Minibinder variants against an alphaproteobacterial copper(I)-binding protein

The target is a copper(I)-binding protein from Alphaproteobacteria: MSLKSTLLAALAVTALGLPALAQDIDVMDAYARSASPMAKTGAAFMLINNTGDADDRLIEARSPMGKLVQLHTHIQNAEGVMKMTHVEEGFVVPAGETLVLQRGGNHVMFMGLDKGFEMGDTVPLTLVFEKSGEITLDVPVDPTRKPKEGHGKMHGSGN

The starting minibinder is: QNFPFVWVWPTEEQIFEIMDLAREALKNGDKEEFDRLMQILFVSALLIHDIPELKAAIKWLFDNQ

Here is the predicted structure of the unmutated complex.
Amino acid sequence: MSLKSTLLAALAVTALGLPALAQDIDVMDAYARSASPMAKTGAAFMLINNTGDADDRLIEARSPMGKLVQLHTHIQNAEGVMKMTHVEEGFVVPAGETLVLQRGGNHVMFMGLDKGFEMGDTVPLTLVFEKSGEITLDVPVDPTRKPKEGHGKMHGSGN
Amino acid sequence: QNFPFVWVWPTEEQIFEIMDLAREALKNGDKEEFDRLMQILFVSALLIHDIPELKAAIKWLFDNQ
């Protein structure tokens, strides 16, 4: 046999993808709080905007702060009893919409804190999205934030 | 792993009852019960009840611990 080697320049494109930085998820207005420095719990609130053309889903929150970090919501049963519950399926962030995490609604819950969050602290938080992957934040602690509807009104009890 | 202390949030009336129980636990030196009740008040104030009496009671109970 003639082994006349025809050297073909094989273009091997190895896609060592960087994390997708062209993310459609934009996290805005994030803040965290605790009720007291003596609290073992804290919460983070934010707006999560999806500028993309496909639905995404916030499926997990992680932080080194506390022993357990979960996505929680509140529900009110037929008797008017408020219940806080872990949302294992996560929160859908529909295409072109903003998911709101706020007091009395969906939120990130921190449990097993050594001490409560205080003004001047920042809270490292990783949000895990089903399609967009991980987004890491340094969330400022702001115990002075008021509910969006202003205090003294029961408007924020809506869902 | 759950945070097992409160599955059902107290009503506003129950918050006042819990504040009274926390004051009683403090007076009796029952630190374990006091700590348990205070954490319920902290989570309620954080997430659900935005009432001035709760904020004031939390501060008073902490200051008098």

Structures and binding changes alike come from a model's prediction of each variant's interface, not from measurement.

The predicted outcome of the binder edit Leu47→Gly is a large loss of binding. Leu47, in helix 2, rests against the target's Phe45, His74, Met84, His107 and Met109, and its backbone hydrogen-bonds to that of target Gly104. With glycine, the model cannot place the binder reliably. Removing the side chain probably empties this largely nonpolar pocket and may also loosen the helix. The starting design remains the incumbent, the best design so far and the one to which edits are applied.

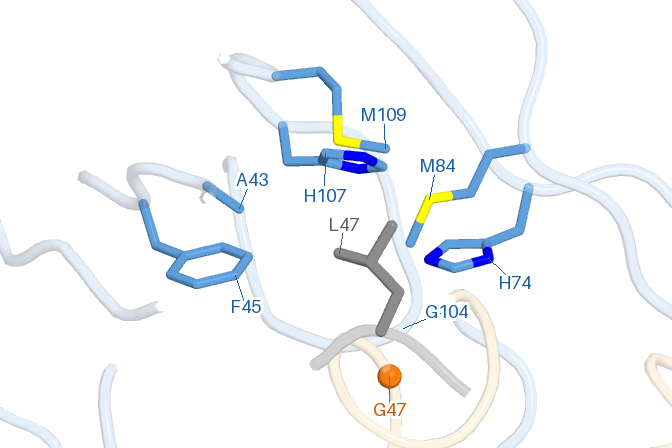
Leu47→Gly near target Phe45, His74, Met84, His107 and Met109, with the old side chain gray, the new one orange and target residues blue. The close-ups each come from a single predicted structure, whose polar contacts are dashed; the text follows the consensus of the predictions, so the two can differ.

With Val8→Tyr, the binder is expected to bind about as tightly as before. Val8, in the binder's N-terminal loop, touches target Val81, and tyrosine reaches target Lys83 as well. The extra contact brings no evident benefit, and valine stays.

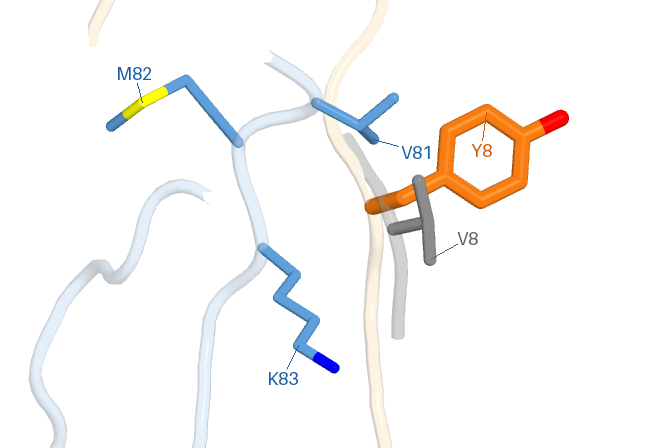
Val8→Tyr beside target Val81, Met82 and Lys83.

Per the model, binding after Asn2→Asp moves neither up nor down. Neither side chain has a lasting contact with the target from this loop position, which probably explains why the added charge matters little. The edit is not kept.

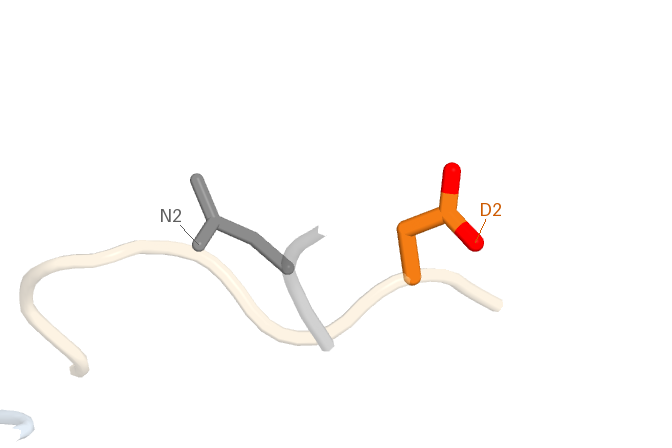
Asn2→Asp, with the old binder laid onto the new pose and no target residue close enough to draw.

The Leu46→Val variant gives a loss in predicted affinity. Leu46, in helix 2, lies against target Arg33, Ser34, Thr41, Gly42 and Ala43, with a hydrogen bond from its backbone to target Arg103. The variant has no dependable bound structure and is dropped. Valine is also hydrophobic, but it is shorter and less suited to a helix, and either property could account for the loss.

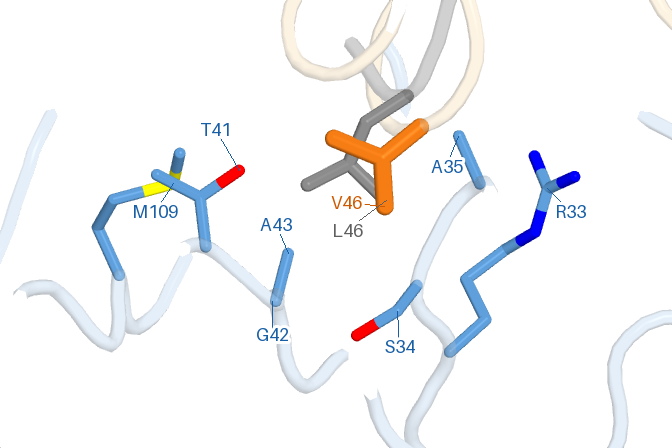
Leu46→Val among target Arg33, Ser34, Thr41, Gly42 and Ala43.

The computed outcome of Trp9→Met together with Leu47→Ile is a large improvement in binding. In the binder's loop, Met9 keeps the backbone hydrogen bond to target Met82 and the packing against Met82, Lys83 and Met84, but gives up tryptophan's contact with His74. Ile47 retains target Met84, His107 and the backbone bond to Gly104, while leaving Phe45, His74 and Met109. Elsewhere, binder Gln1, Trp7 and Val43 gain contacts with target Lys67, Met111 and Met109, respectively. The new shapes may let the whole binder settle better, although neither edit can be credited alone. This variant becomes the incumbent, carrying both edits forward.

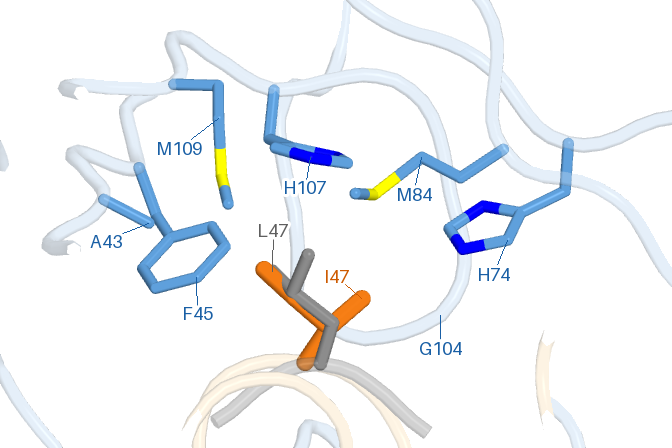
Leu47→Ile with target Phe45, His74, Met84, Gly104, His107 and Met109.

With Val6→His and Val8→Tyr, the binder is expected to bind less tightly than the incumbent. In the loop, His6 touches target Lys83 as valine does, and Tyr8 rests on target Val81, where Val8 now only grazes Val81, Met82 and Lys83. These contacts do not explain the loss. The earlier neutral result for Tyr8 casts suspicion on His6 or the combination, but it comes from a different background. Both edits are dropped.

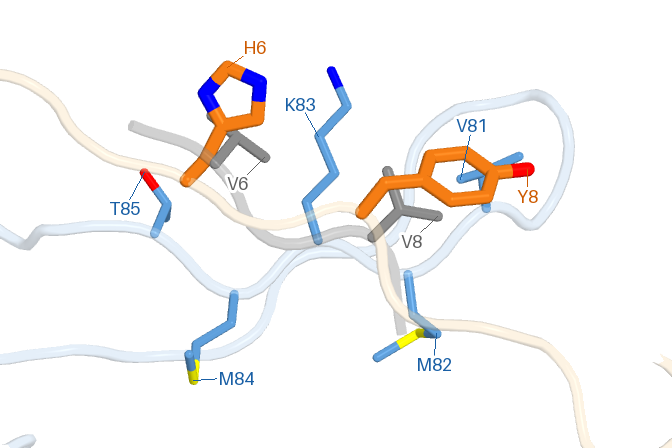
Val6→His and Val8→Tyr along the target stretch from Val81 to Thr85.

Modelled binding moves upward after Phe62→Glu. Phe62, in helix 3, leans on Met38 in a target loop. Glutamate preserves that contact and adds a hydrogen bond to target Ser36, while binder Gln1 slips off target Lys67. This spot seems to suit a side chain that offers carbons to the methionine and an acceptor to the serine hydroxyl. Glu62 joins the incumbent.

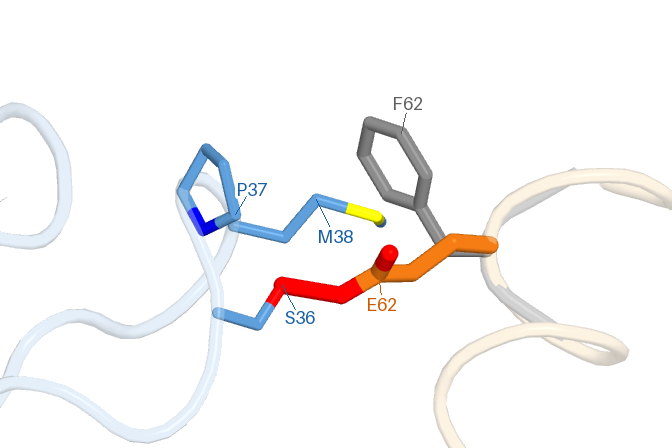
Phe62→Glu next to target Ser36, Pro37 and Met38.

The Ile47→Arg variant shows a steep drop in predicted affinity. Ile47 sits against target Met84 and His107 and shares a backbone bond with Gly104, whereas arginine leaves the model unsure how the binder docks. A long, charged side chain is probably costly to bury in this pocket. Isoleucine stays.

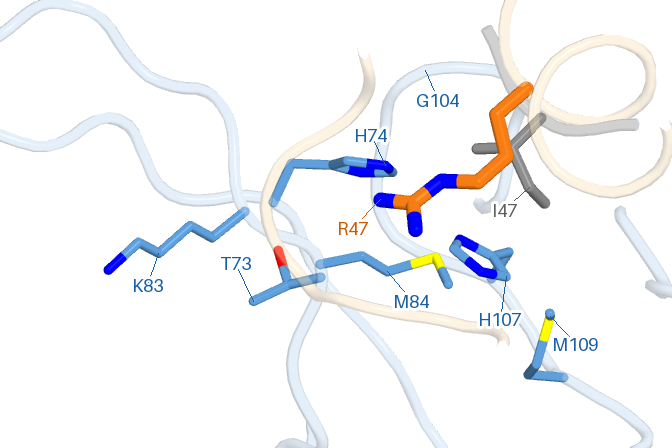
Ile47→Arg, laid onto the earlier design's pose, near target His74, Met84, His107 and Met109.

For Phe42→Val with Leu46→Pro, the predicted outcome is a large loss. In helix 2, Phe42 covers target Ala35, Ser36, Met38 and Ala39. Leu46 fits against target Arg33, Ser34, Thr41 through Ala43 and Met109, and its backbone bonds to Arg33 and Arg103. No trustworthy complex emerges for the variant, which is discarded. Proline likely distorts the helix and valine offers less surface than a ring, but their effects cannot be separated.

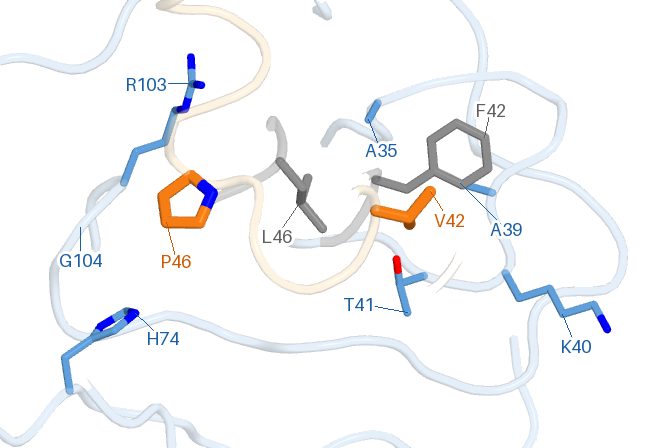
Phe42→Val and Leu46→Pro, laid onto the earlier design's pose, near target Ala35, Ala39, Thr41 and Arg103.

With Val6→Glu, the binder is expected to hold on about as tightly. Valine's packing against target Lys83 gives way to a salt bridge with it and a contact with target Thr85, and binder Gln39 picks up target Ala39. Competition from water may leave the charge pair with little net value. The incumbent is unchanged.

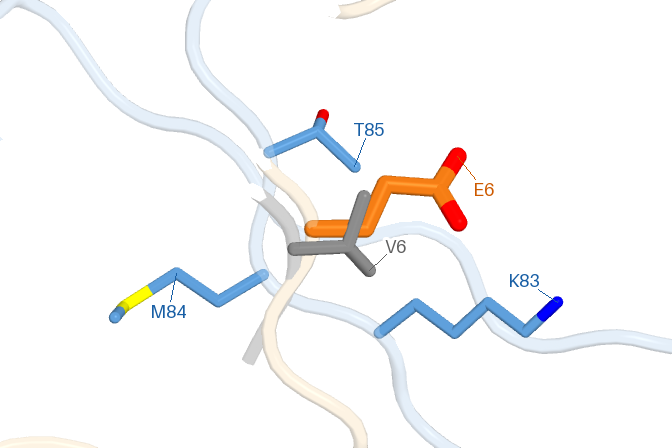
Val6→Glu beside target Lys83, Met84 and Thr85.

Per the model, binding holds level after Gln65→Ala. The binder's C-terminal glutamine touches target Met38, while alanine has no persistent partner, so that contact appears dispensable. The edit is not carried forward.

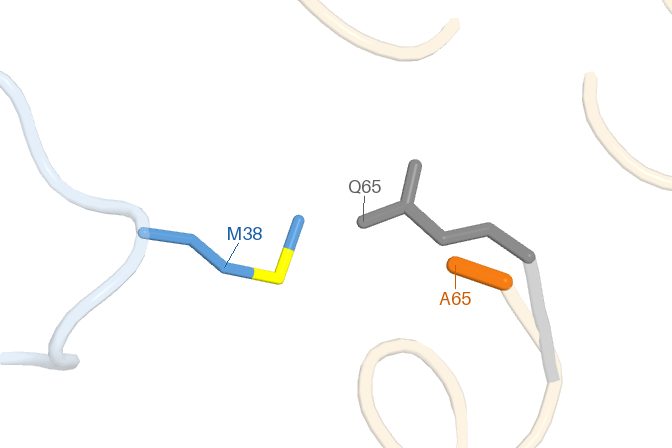
Gln65→Ala near target Met38.

The Ile48→Phe variant is on a par with the incumbent in predicted affinity. Both side chains meet target His74 from the end of helix 2, and the larger ring finds no further partner. Ile48 is retained.

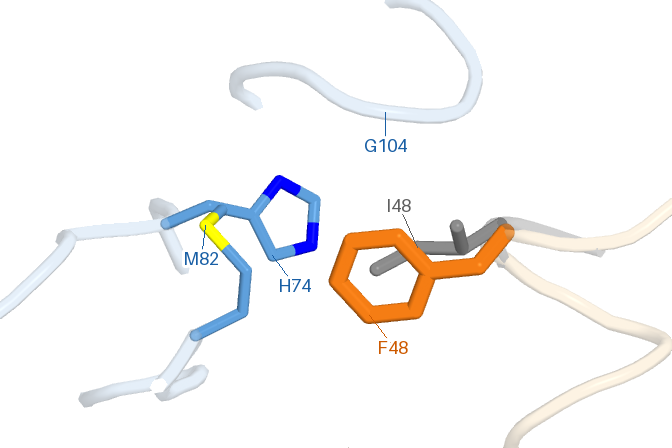
Ile48→Phe with target His74, Met82 and Gly104.

The computed outcome of Val43→Thr is essentially no change in binding. Val43, in helix 2, makes nonpolar contact with target Thr41 and Met109. Threonine, similar in shape, hydrogen-bonds to Thr41 instead. Binder Leu46 also loses target Met109, while binder Gln39 gains target Ala39. The gains plausibly offset the lost packing, and valine stays.

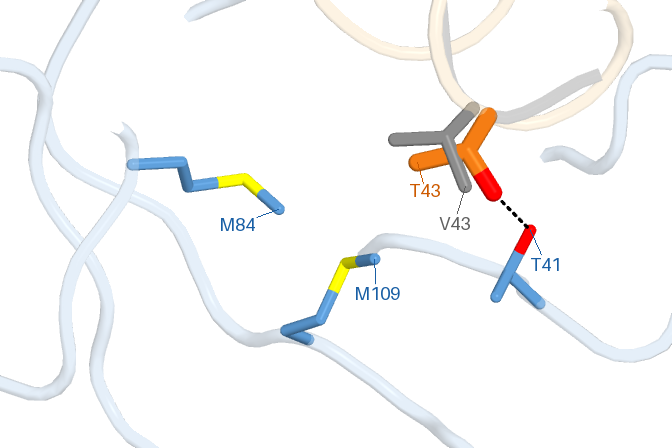
Val43→Thr near target Thr41, Met84 and Met109.

With Phe3→Glu and Ile47→Tyr, binding is expected to weaken. Phe3, in the binder's loop, nestles among target Lys67, Leu68, Met111 and Gly112, and glutamate holds none of them. Tyr47 keeps target Met84 and His107, adds Phe45 and His74, and hydrogen-bonds to His107, but lacks the backbone bond to Gly104. Binder Phe5 gains a backbone bond to target Thr85, while binder Trp7, Met9 and Ile48 lose target Met111, Met84 and His74, respectively. Losing the Phe3 ring, wedging in tyrosine, or both could be responsible, and neither edit is kept.

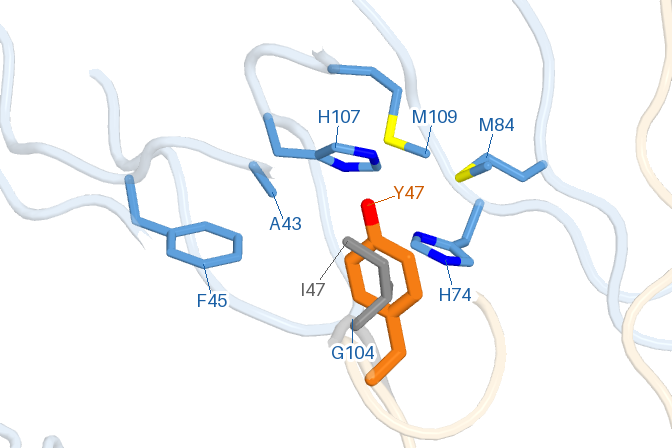
Ile47→Tyr among target Phe45, His74, Met84, Gly104 and His107.

Modelled binding rises above the incumbent's after Phe42→Tyr. Tyrosine covers the same target residues as phenylalanine, namely Ala35, Ser36, Met38 and Ala39. Binder Gln39, meanwhile, loses its hydrogen bonds to the backbone of target Met38 and Lys40, along with its packing against Lys40. The contacts do not account for the gain, though a hydroxyl may suit a ring edge that faces water. Tyr42 is carried into the new incumbent.

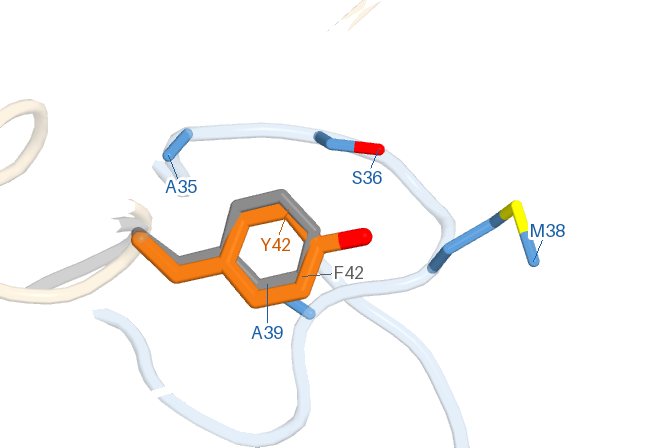
Phe42→Tyr against target Ala35, Ser36, Met38 and Ala39.

The His49→Glu variant roughly ties in predicted affinity. His49, in the loop after helix 2, only brushes target Arg103, whereas glutamate touches target Pro147 and forms a salt bridge with Lys148. Target Arg103 gains a bond to the backbone of binder Ile48 and a salt bridge with binder Asp50. In exchange, binder Met9, Ile48 and Asp50 lose their packing with target Lys83, His74 and Pro147, respectively. The trade appears even, and His49 stays.

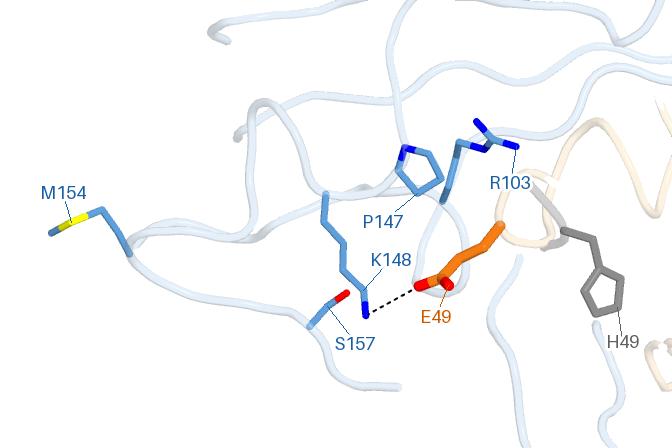
His49→Glu near target Arg103, Pro147 and Lys148.

The predicted outcome of Gln1→Ser is no real change. The binder's first residue again touches target Lys67 in the incumbent, and the shorter serine lets go. A chain end is probably too mobile for this contact to count for much. The edit is set aside.

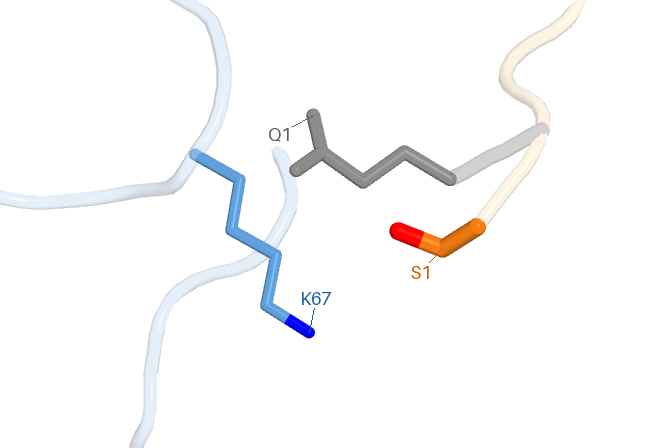
Gln1→Ser beside target Lys67.

With Ile48→Met, the binder is expected to bind much as the incumbent does. Methionine meets target His74 just as isoleucine and phenylalanine do, suggesting that this position accepts a range of hydrophobic shapes. Isoleucine remains.

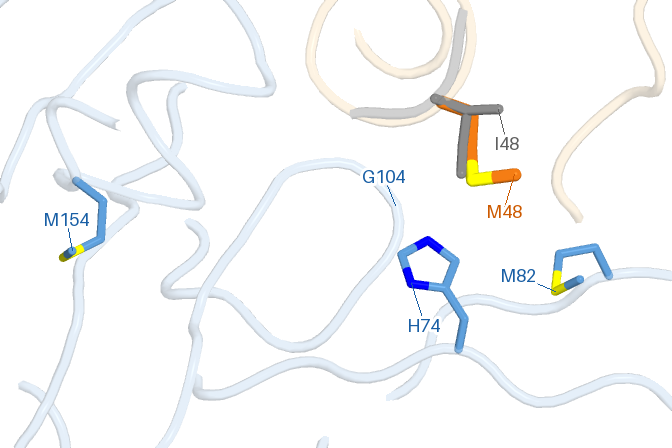
Ile48→Met with target His74, Met82, Gly104 and Met154.

Per the model, binding after Val8→Glu stays about where it is. Valine skims target Val81, Met82 and Lys83, while glutamate rests on Val81 without forming a salt bridge to the lysine. This side chain seems to contribute little either way, and the incumbent stands.

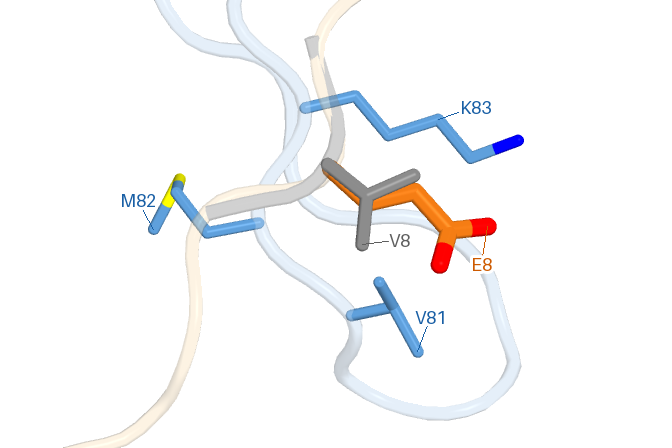
Val8→Glu beside target Val81, Met82 and Lys83.

The best design overall carries Trp9→Met, Phe42→Tyr, Leu47→Ile and Phe62→Glu, has a confidently modelled interface, and is predicted to bind far better than the start: QNFPFVWVMPTEEQIFEIMDLAREALKNGDKEEFDRLMQILYVSALIIHDIPELKAAIKWLEDNQ

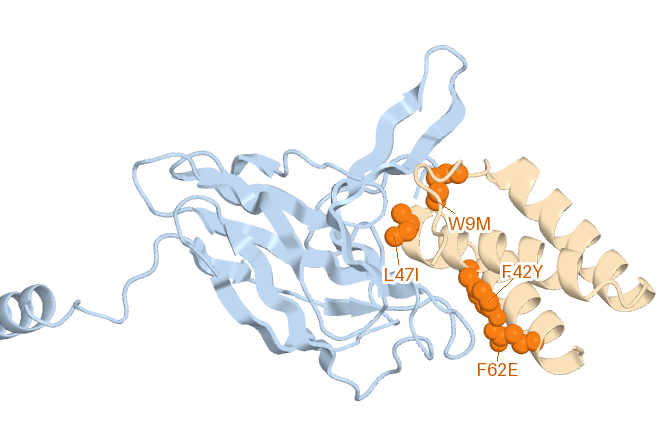
The whole final complex, with the target pale blue, the binder pale orange and the side chains that differ from the start as orange spheres.

The predictions favor a binder that anchors helix 2 with medium-sized aliphatic side chains at positions 46 and 47. Leucine at 46 lies over target Thr41 through Ala43, and isoleucine at 47, favored in combination with Met9, sits against target Met84 and His107. The binder's backbone here hydrogen-bonds to target Arg33, Arg103 and Gly104, so its shape probably matters too. Against the target loop from Ala35 to Ala39, the model prefers tyrosine to phenylalanine at binder position 42, and glutamate, which can accept a hydrogen bond from target Ser36, to phenylalanine at 62.

The favored N-terminal loop pairs the backbone of Trp7 and Met9 with target Met84 and Met82, and presents hydrophobic side chains at 3, 7 and 9 to the target's methionine-rich surface. Single edits at binder positions 1, 2, 6, 8, 43, 48, 49 and 65 leave predicted binding about the same, even when they add salt bridges. The predictions argue against glycine or arginine at 47 and valine at 46. They also disfavor Val42 with Pro46, Glu3 with Tyr47, and His6 with Tyr8, each judged only as a pair.